Substitutions in a nanobody designed against an ArsR-type protein

Target, an HTH arsR-type domain-containing protein from Caldisericota (possibly one domain of it): MKEAKEVFNVLSSELSIRILRLVVGRGEPVCVCEFATALERPSYEISKSLKQLRKISFLCSKRRGKYNYYSVQKINDAAKAVVFDVVAKLKDEIFKEDLNRFVKEVCSVKKR

Starting binder, a nanobody (VHH): QVQLQESGGGLVQAGGSLRLSCAASGRTSGIRQMGWYRQAPGKERELVATILPEDDTVYADSVRGRFTIARDNAKNTVYLQMNSLNPEDTAVYYCNARAIDDGDFITYEYWGQGTQVTVSS

A model of the two together, with the target as the first chain:
Amino acid sequence: MKEAKEVFNVLSSELSIRILRLVVGRGEPVCVCEFATALERPSYEISKSLKQLRKISFLCSKRRGKYNYYSVQKINDAAKAVVFDVVAKLKDEIFKEDLNRFVKEVCSVKKR
Amino acid sequence: QVQLQESGGGLVQAGGSLRLSCAASGRTSGIRQMGWYRQAPGKERELVATILPEDDTVYADSVRGRFTIARDNAKNTVYLQMNSLNPEDTAVYYCNARAIDDGDFITYEYWGQGTQVTVSS
């Protein structure tokens, strides 16, 4: 019960949903500054949401040089996997806008 | 390594249509994104369209509504349907693919050789 509550608490955040959907839509690792640019939100808010998404095992991170990059984590819990899949398939206009900003603005600003 | 081969370019009159294809070969299992860029004489290479996981698409404003990108995952091939072409669409069109190496969080970028599209008035 506590674990399920935690998942839904994290996913009640618009920002957490946008982060998760962007990572899925990108299919590539993303760092905090790239999230901040694409989602038009401050880095400290991004970092807090990323911490929550890692805590529920939806994202993992790996350090590359100076930065931590975040990617989708394999989800072994069947119920969590279903919830994750629902989020991954959302098609609301805001997710398209986020992805457009990432592709057009982040990819055009050189970052390794 | 991933190799990209474009086809379908050519000469077409304004208002006409072309369909570009790009086939990926080699180590294609890591490919996450494929798309098209173009470069007109004297200009920098610019995004035309890209297709991402979950079939999300991104288009340049100048081609939105006229161009459609689609992917055949079974063939590792991406297509660009170009309708209502105008002379400003004249450029070399390059296929692009981005792939990740399994667990190391490294993204690799690959380019095709390009195919010429010429739109006459």

The site includes helical target residues such as R21, V24 to R26 and stretches around L99 and K104, a loop from G27 to P29, and strand residues around K62 and Y69. Numbering runs sequentially along each chain, not by an antibody scheme. Every structure and binding change here is a computational prediction, unconfirmed by measurement.

Each design makes one substitution in the binder and is compared with the baseline, the best design up to that point.

1. Is P53Y, in CDR2, a predicted improvement or a regression relative to the starting design? Result: Neither; it performs on par. Proline rests against target R26, whereas tyrosine lies against target G27 and makes a backbone-to-backbone hydrogen bond with G25. Binder E54 also reaches target V24. The old and new contacts seem to be of similar worth, and proline stays.

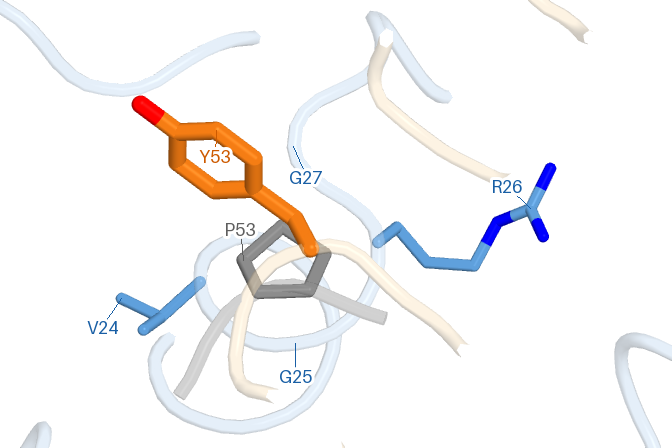
P53Y beside target V24, G25, R26 and G27, with the old side chain in gray, the new one in orange and target residues in blue. In every panel, a dashed line is a polar contact in that particular model; some don't hold up in repeat predictions, and the text doesn't count them.

2. Does S29A, in CDR1, improve the predicted affinity? Result: No, it holds about steady. Neither serine nor alanine keeps a lasting contact with the target, so removing the hydroxyl probably matters little. The baseline is unchanged.

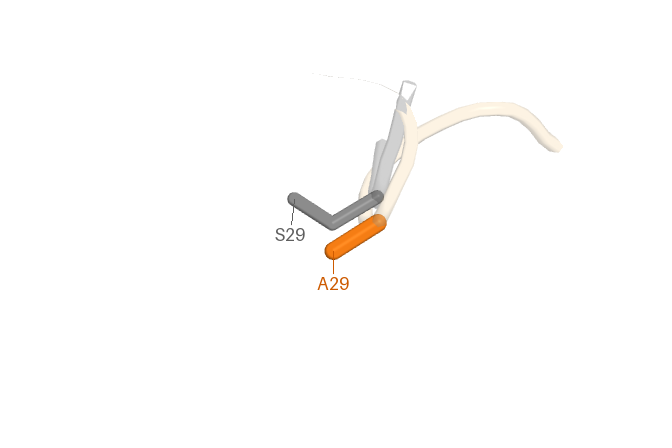
S29A, with no target residue close enough to be drawn.

3. How would binding shift if CDR3 took on R98Q? Result: It is predicted to weaken sharply. Arginine lies against target E28 and forms a salt bridge with it, despite the like charge of nearby target R26. With neutral glutamine, the binder cannot be placed reliably. The salt bridge appears to be worth more than any relief from repulsion.

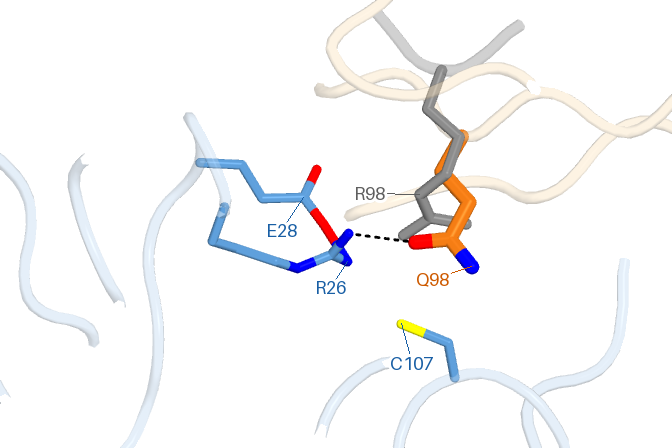
R98Q with target R26, E28 and C107.

4. Is predicted binding lower or higher after R98Y? Result: Much lower, and the binding mode becomes uncertain. Tyrosine offers a broad surface but no positive charge for target E28. The two neutral replacements together suggest that this position needs the charge or flexible reach of arginine, which stays.

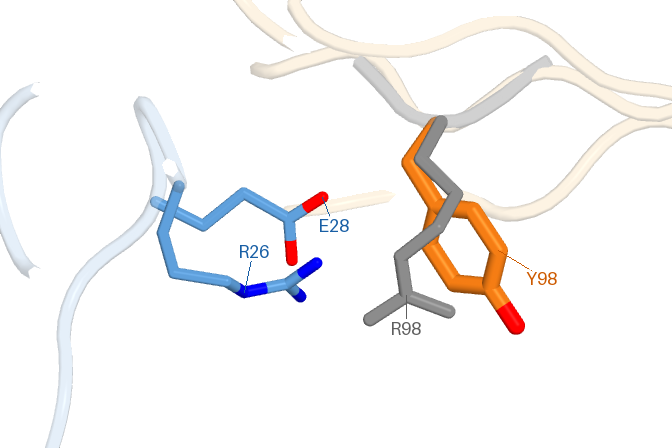
R98Y laid onto the earlier design's pose, with target R26 and E28.

5. Is Q33E, in CDR1, expected to be a gain or a loss? Result: A loss. Glutamine hydrogen-bonds to target R26, and glutamate might seem a natural partner for that arginine, yet the variant has no dependable docking arrangement. One possible reason is that target E28 is also close, making a negative charge unwelcome.

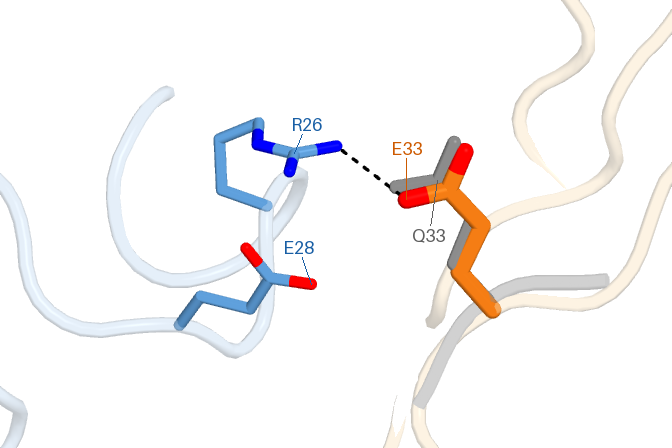
Q33E with target R26 and E28.

6. Does Q33F raise the modelled affinity? Result: No, it drops steeply, and the binder's position on the target is left in doubt. Phenylalanine cannot make glutamine's hydrogen bond to target R26, and its rigid ring may be too bulky here. Glutamine remains.

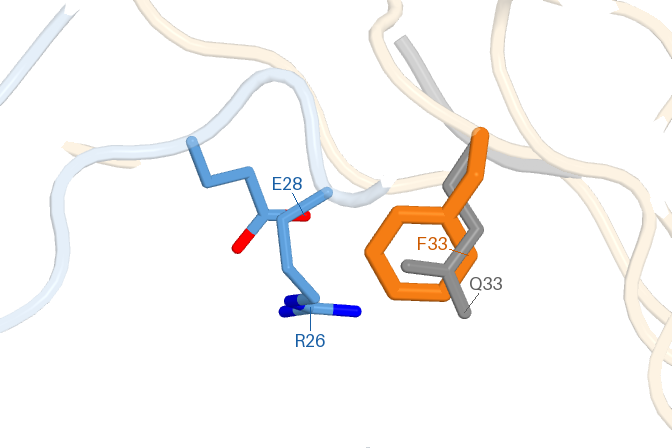
Q33F laid onto the earlier design's pose, with target R26 and E28.

7. What would D56L, in CDR2, do to binding? Result: It is predicted to weaken it greatly. Aspartate forms salt bridges with target R21 and K91 while touching L99. Leucine could suit L99 but cannot pair with either positive charge, which probably explains why no convincing complex emerges. The aspartate is retained.

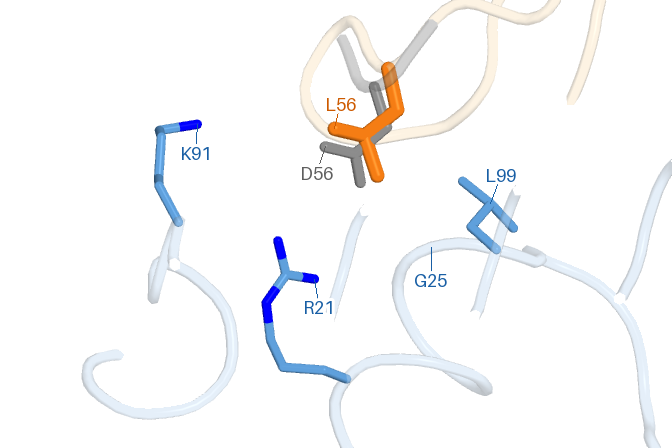
D56L with target R21, G25, K91 and L99.

8. Is computed binding lower or higher with L52N, in CDR2? Result: Essentially the same. Leucine touches target L99, while asparagine instead hydrogen-bonds to the backbone of target G25, and binder V58 picks up contact with L99. Binder Q33 and P53 both lose their contacts with target R26. The changes appear to cancel, which suggests that the Q33 hydrogen bond can be compensated for. Leucine stays in the baseline.

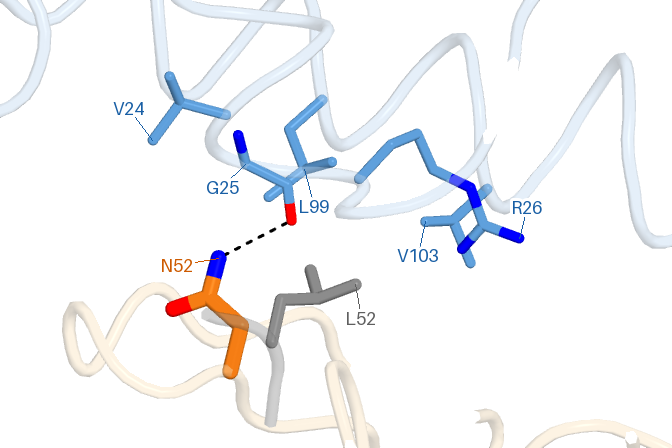
L52N with target V24, G25, R26, L99 and V103.

9. Is F105R, in CDR3, a predicted improvement or a regression? Result: A large regression. Phenylalanine sits against target P29, K62, Y69 and S71, and its backbone hydrogen-bonds to target R64. The arginine variant finds no trustworthy fit. It probably misses the ring's nonpolar face, and it brings a positive charge toward target K62 and R64.

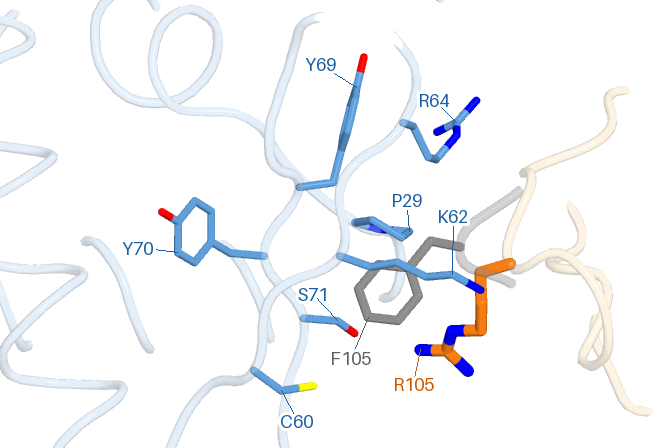
F105R laid onto the earlier design's pose, with target P29, C60, K62, R64, Y69, Y70 and S71.

10. Does V58T, in CDR2, improve the expected affinity? Result: No, it falls a long way, and the complex cannot be modelled with confidence. Valine nestles against target N100, V103 and K104. Threonine has nearly the same shape but swaps a methyl for a hydroxyl, so this helical surface seems to call for a nonpolar partner. Valine is kept.

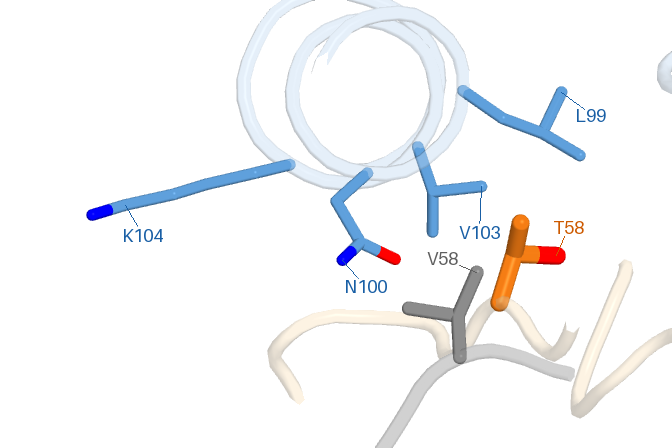
V58T with target L99, N100, V103 and K104.

11. How would binding shift with F105W? Result: It is predicted to strengthen. Tryptophan keeps phenylalanine's contacts, including the backbone hydrogen bond to target R64, and extends to target C60, S61 and Y70. Elsewhere, binder E54 gains target V24 and binder I100 loses target E28. The larger ring probably covers the strand surface more fully. F105W enters the baseline.

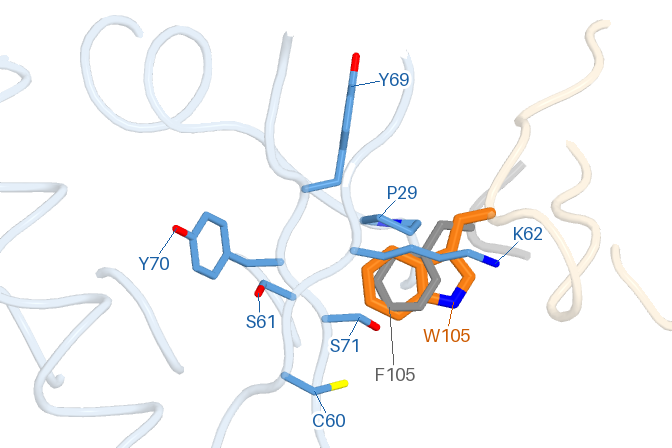
F105W with target P29, C60, S61, K62, Y69, Y70 and S71.

12. Is predicted binding lower or higher after Q33Y? Result: Far lower. Tyrosine hydrogen-bonds to target R26 just as glutamine does, and binder I100 regains target E28. However, binder R32 loses E28, and binder V58 and Y59 both lose target K104. As with phenylalanine, a bulky ring may disturb how the whole binder sits, and keeping the hydrogen bond is not enough. Glutamine stays.

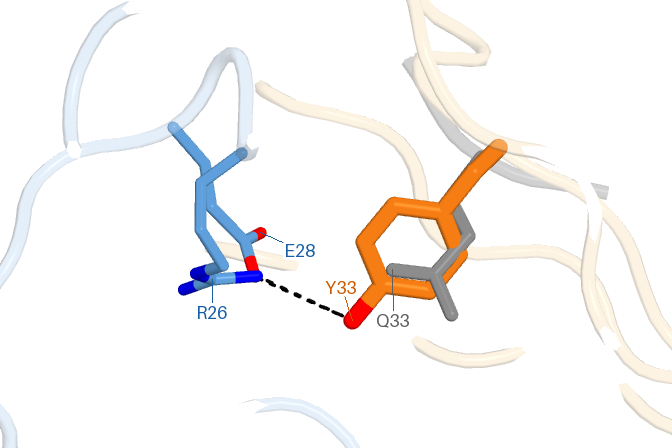
Q33Y with target R26 and E28.

13. Is W105Y a step forward or back in modelled binding? Result: A long step back, with no well-defined placement for the binder. Tryptophan spans target P29, C60 to K62 and Y69 to S71. Smaller size alone is an unlikely explanation, since the phenylalanine design docks here. Tyrosine's hydroxyl may land where it has no good partner. Tryptophan remains.

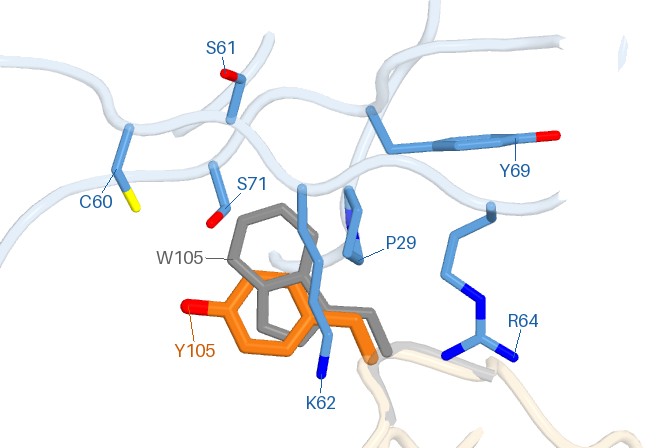
W105Y with target P29, C60, S61, K62, R64, Y69 and S71.

14. Does V58A improve the computed affinity? Result: No, it drops sharply, and the docking becomes unreliable. Alanine is nonpolar but probably too short to replace valine against target N100, V103 and K104. Together with threonine, it suggests that both bulk and nonpolar character matter here. The baseline is unchanged.

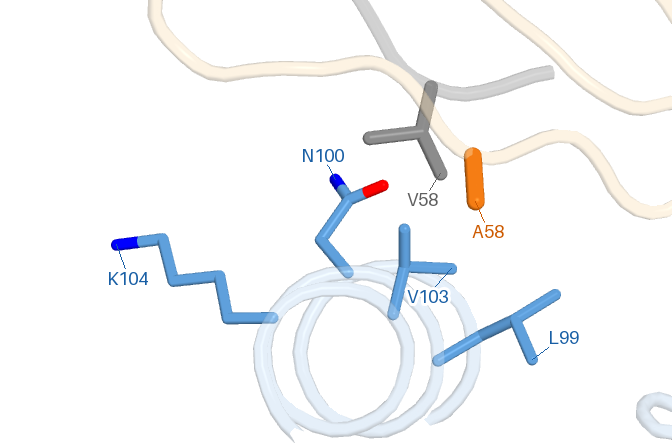
V58A with target L99, N100, V103 and K104.

15. How would binding respond to E54I, in CDR2? Result: It is expected to strengthen. Glutamate touches only target V24, while isoleucine lies against V24, G25 and A88. Binder L52 also gains target R26, and binder V58 gains target L99. A branched hydrocarbon plausibly suits this patch of small, uncharged residues better than a carboxylate does. E54I joins F105W in the baseline.

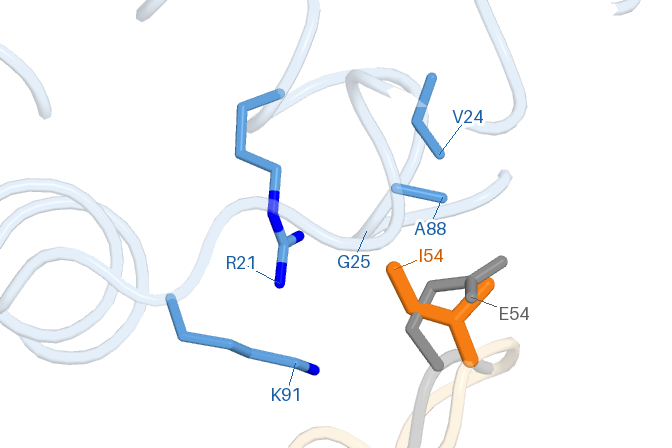
E54I with target R21, V24, G25, A88 and K91.

16. Is predicted binding lower or higher after I106V, in CDR3? Result: About the same. Isoleucine leans on target R64, which the shorter valine only grazes. The fuller contact seems to add little, and isoleucine stays.

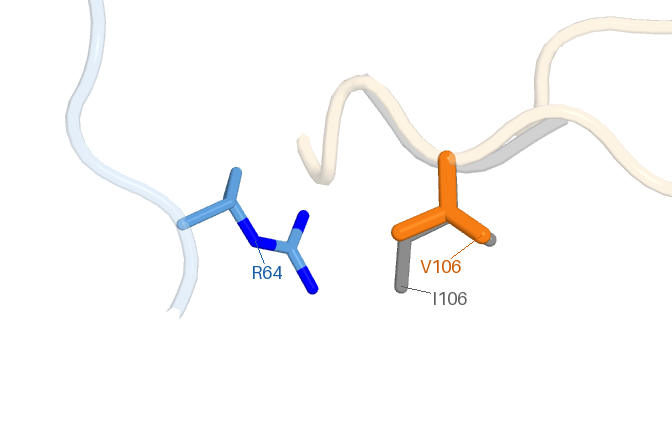
I106V with target R64.

17. Is L52V a predicted improvement or a regression? Result: A large improvement. Valine keeps leucine's contacts with target R26 and L99 and adds G25. Binder framework residue L47 now meets target V103 and K104, and binder I54 reaches target R21, although binder I100 loses target P29. The shorter, branched side chain may let the binder settle closer to the helices. L52V is carried forward with E54I and F105W.

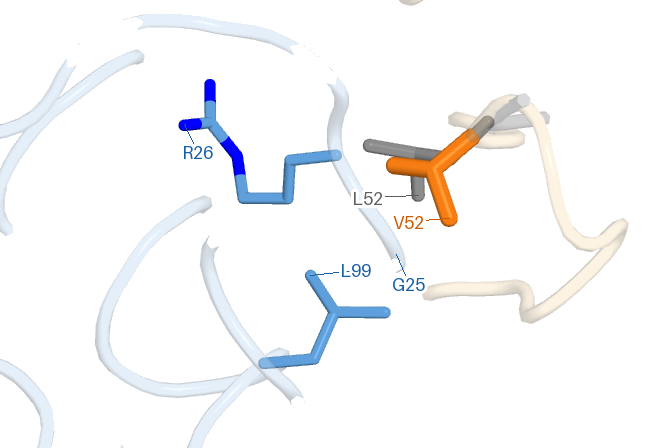
L52V with target G25, R26 and L99.

18. Does I54L raise the modelled affinity? Result: No, it drops greatly. In this baseline, isoleucine touches target R21 and G25. Leucine touches V24, G25 and A88 instead, and binder V52 loses target G25 and R26. Leucine's contacts match those isoleucine made before L52V, so moving the branch point may undo the closer fit that V52 allows. Isoleucine is retained.

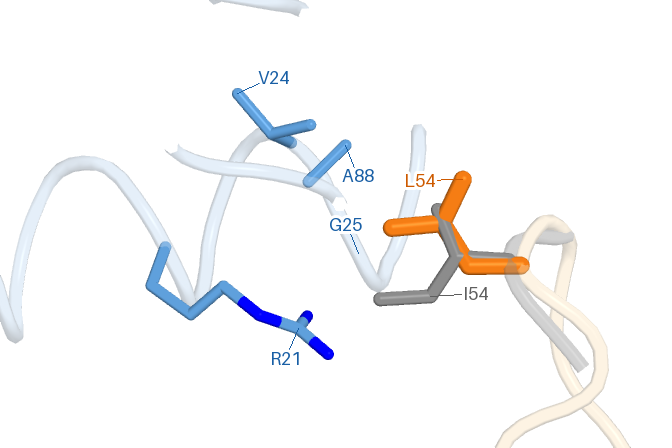
I54L with target R21, V24, G25 and A88.

19. How would binding shift if CDR3 took on T107G? Result: It is predicted to weaken greatly. Threonine hydrogen-bonds to target E28, whereas glycine lacks that bond and only brushes target R64. Binder D104 loses its backbone hydrogen bond to target R64, binder I106 comes off the same residue, and binder I54 loses target R21. Binder I100 regains target P29. Glycine probably loosens the loop as well as removing an anchor, and threonine stays.

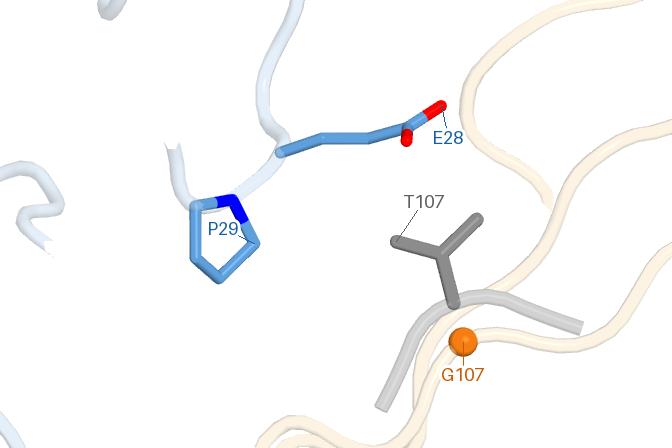
T107G with target E28 and P29.

The best design overall carries L52V, E54I and F105W. It is predicted to bind far better than the starting design, and its interface is modelled with confidence.

Final sequence: QVQLQESGGGLVQAGGSLRLSCAASGRTSGIRQMGWYRQAPGKERELVATIVPIDDTVYADSVRGRFTIARDNAKNTVYLQMNSLNPEDTAVYYCNARAIDDGDWITYEYWGQGTQVTVSS

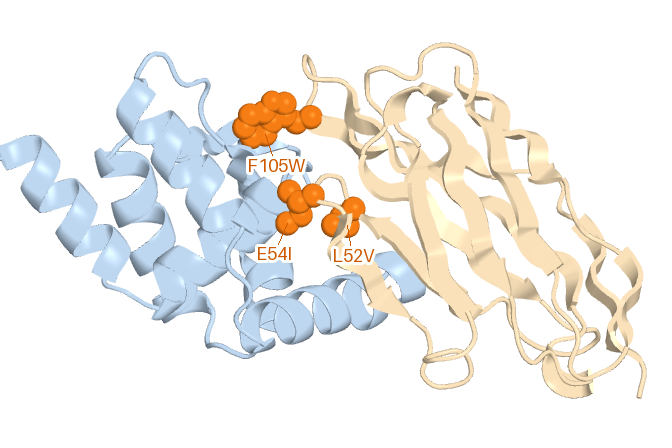
The whole final complex, with the target in pale blue, the binder in pale orange and the side chains that differ from the start as orange spheres.

What does this target want from a binder? On the helices, the predictions favor compact, branched, nonpolar side chains: binder V52 against target G25, R26 and L99, binder I54 against target R21 and G25, and binder V58 against target L99, N100, V103 and K104. On the strands and target P29, they favor a broad aromatic ring at binder position 105, with tryptophan ahead of phenylalanine.

Around these patches, they favor keeping the charged and polar partners: binder D56 with target R21, binder Q33 with target R26, and binder R98 and T107 with target E28. Binder positions 29, 53 and 106 tolerate the substitutions tried, without predicted gain.

The predictions argue against neutral replacements at binder positions 56 and 98, an acid or aromatic ring at 33, arginine or tyrosine at 105, and glycine at 107. Even near matches, such as threonine or alanine at 58 and leucine at 54, are predicted to cost a great deal, so exact shape appears to matter alongside chemistry.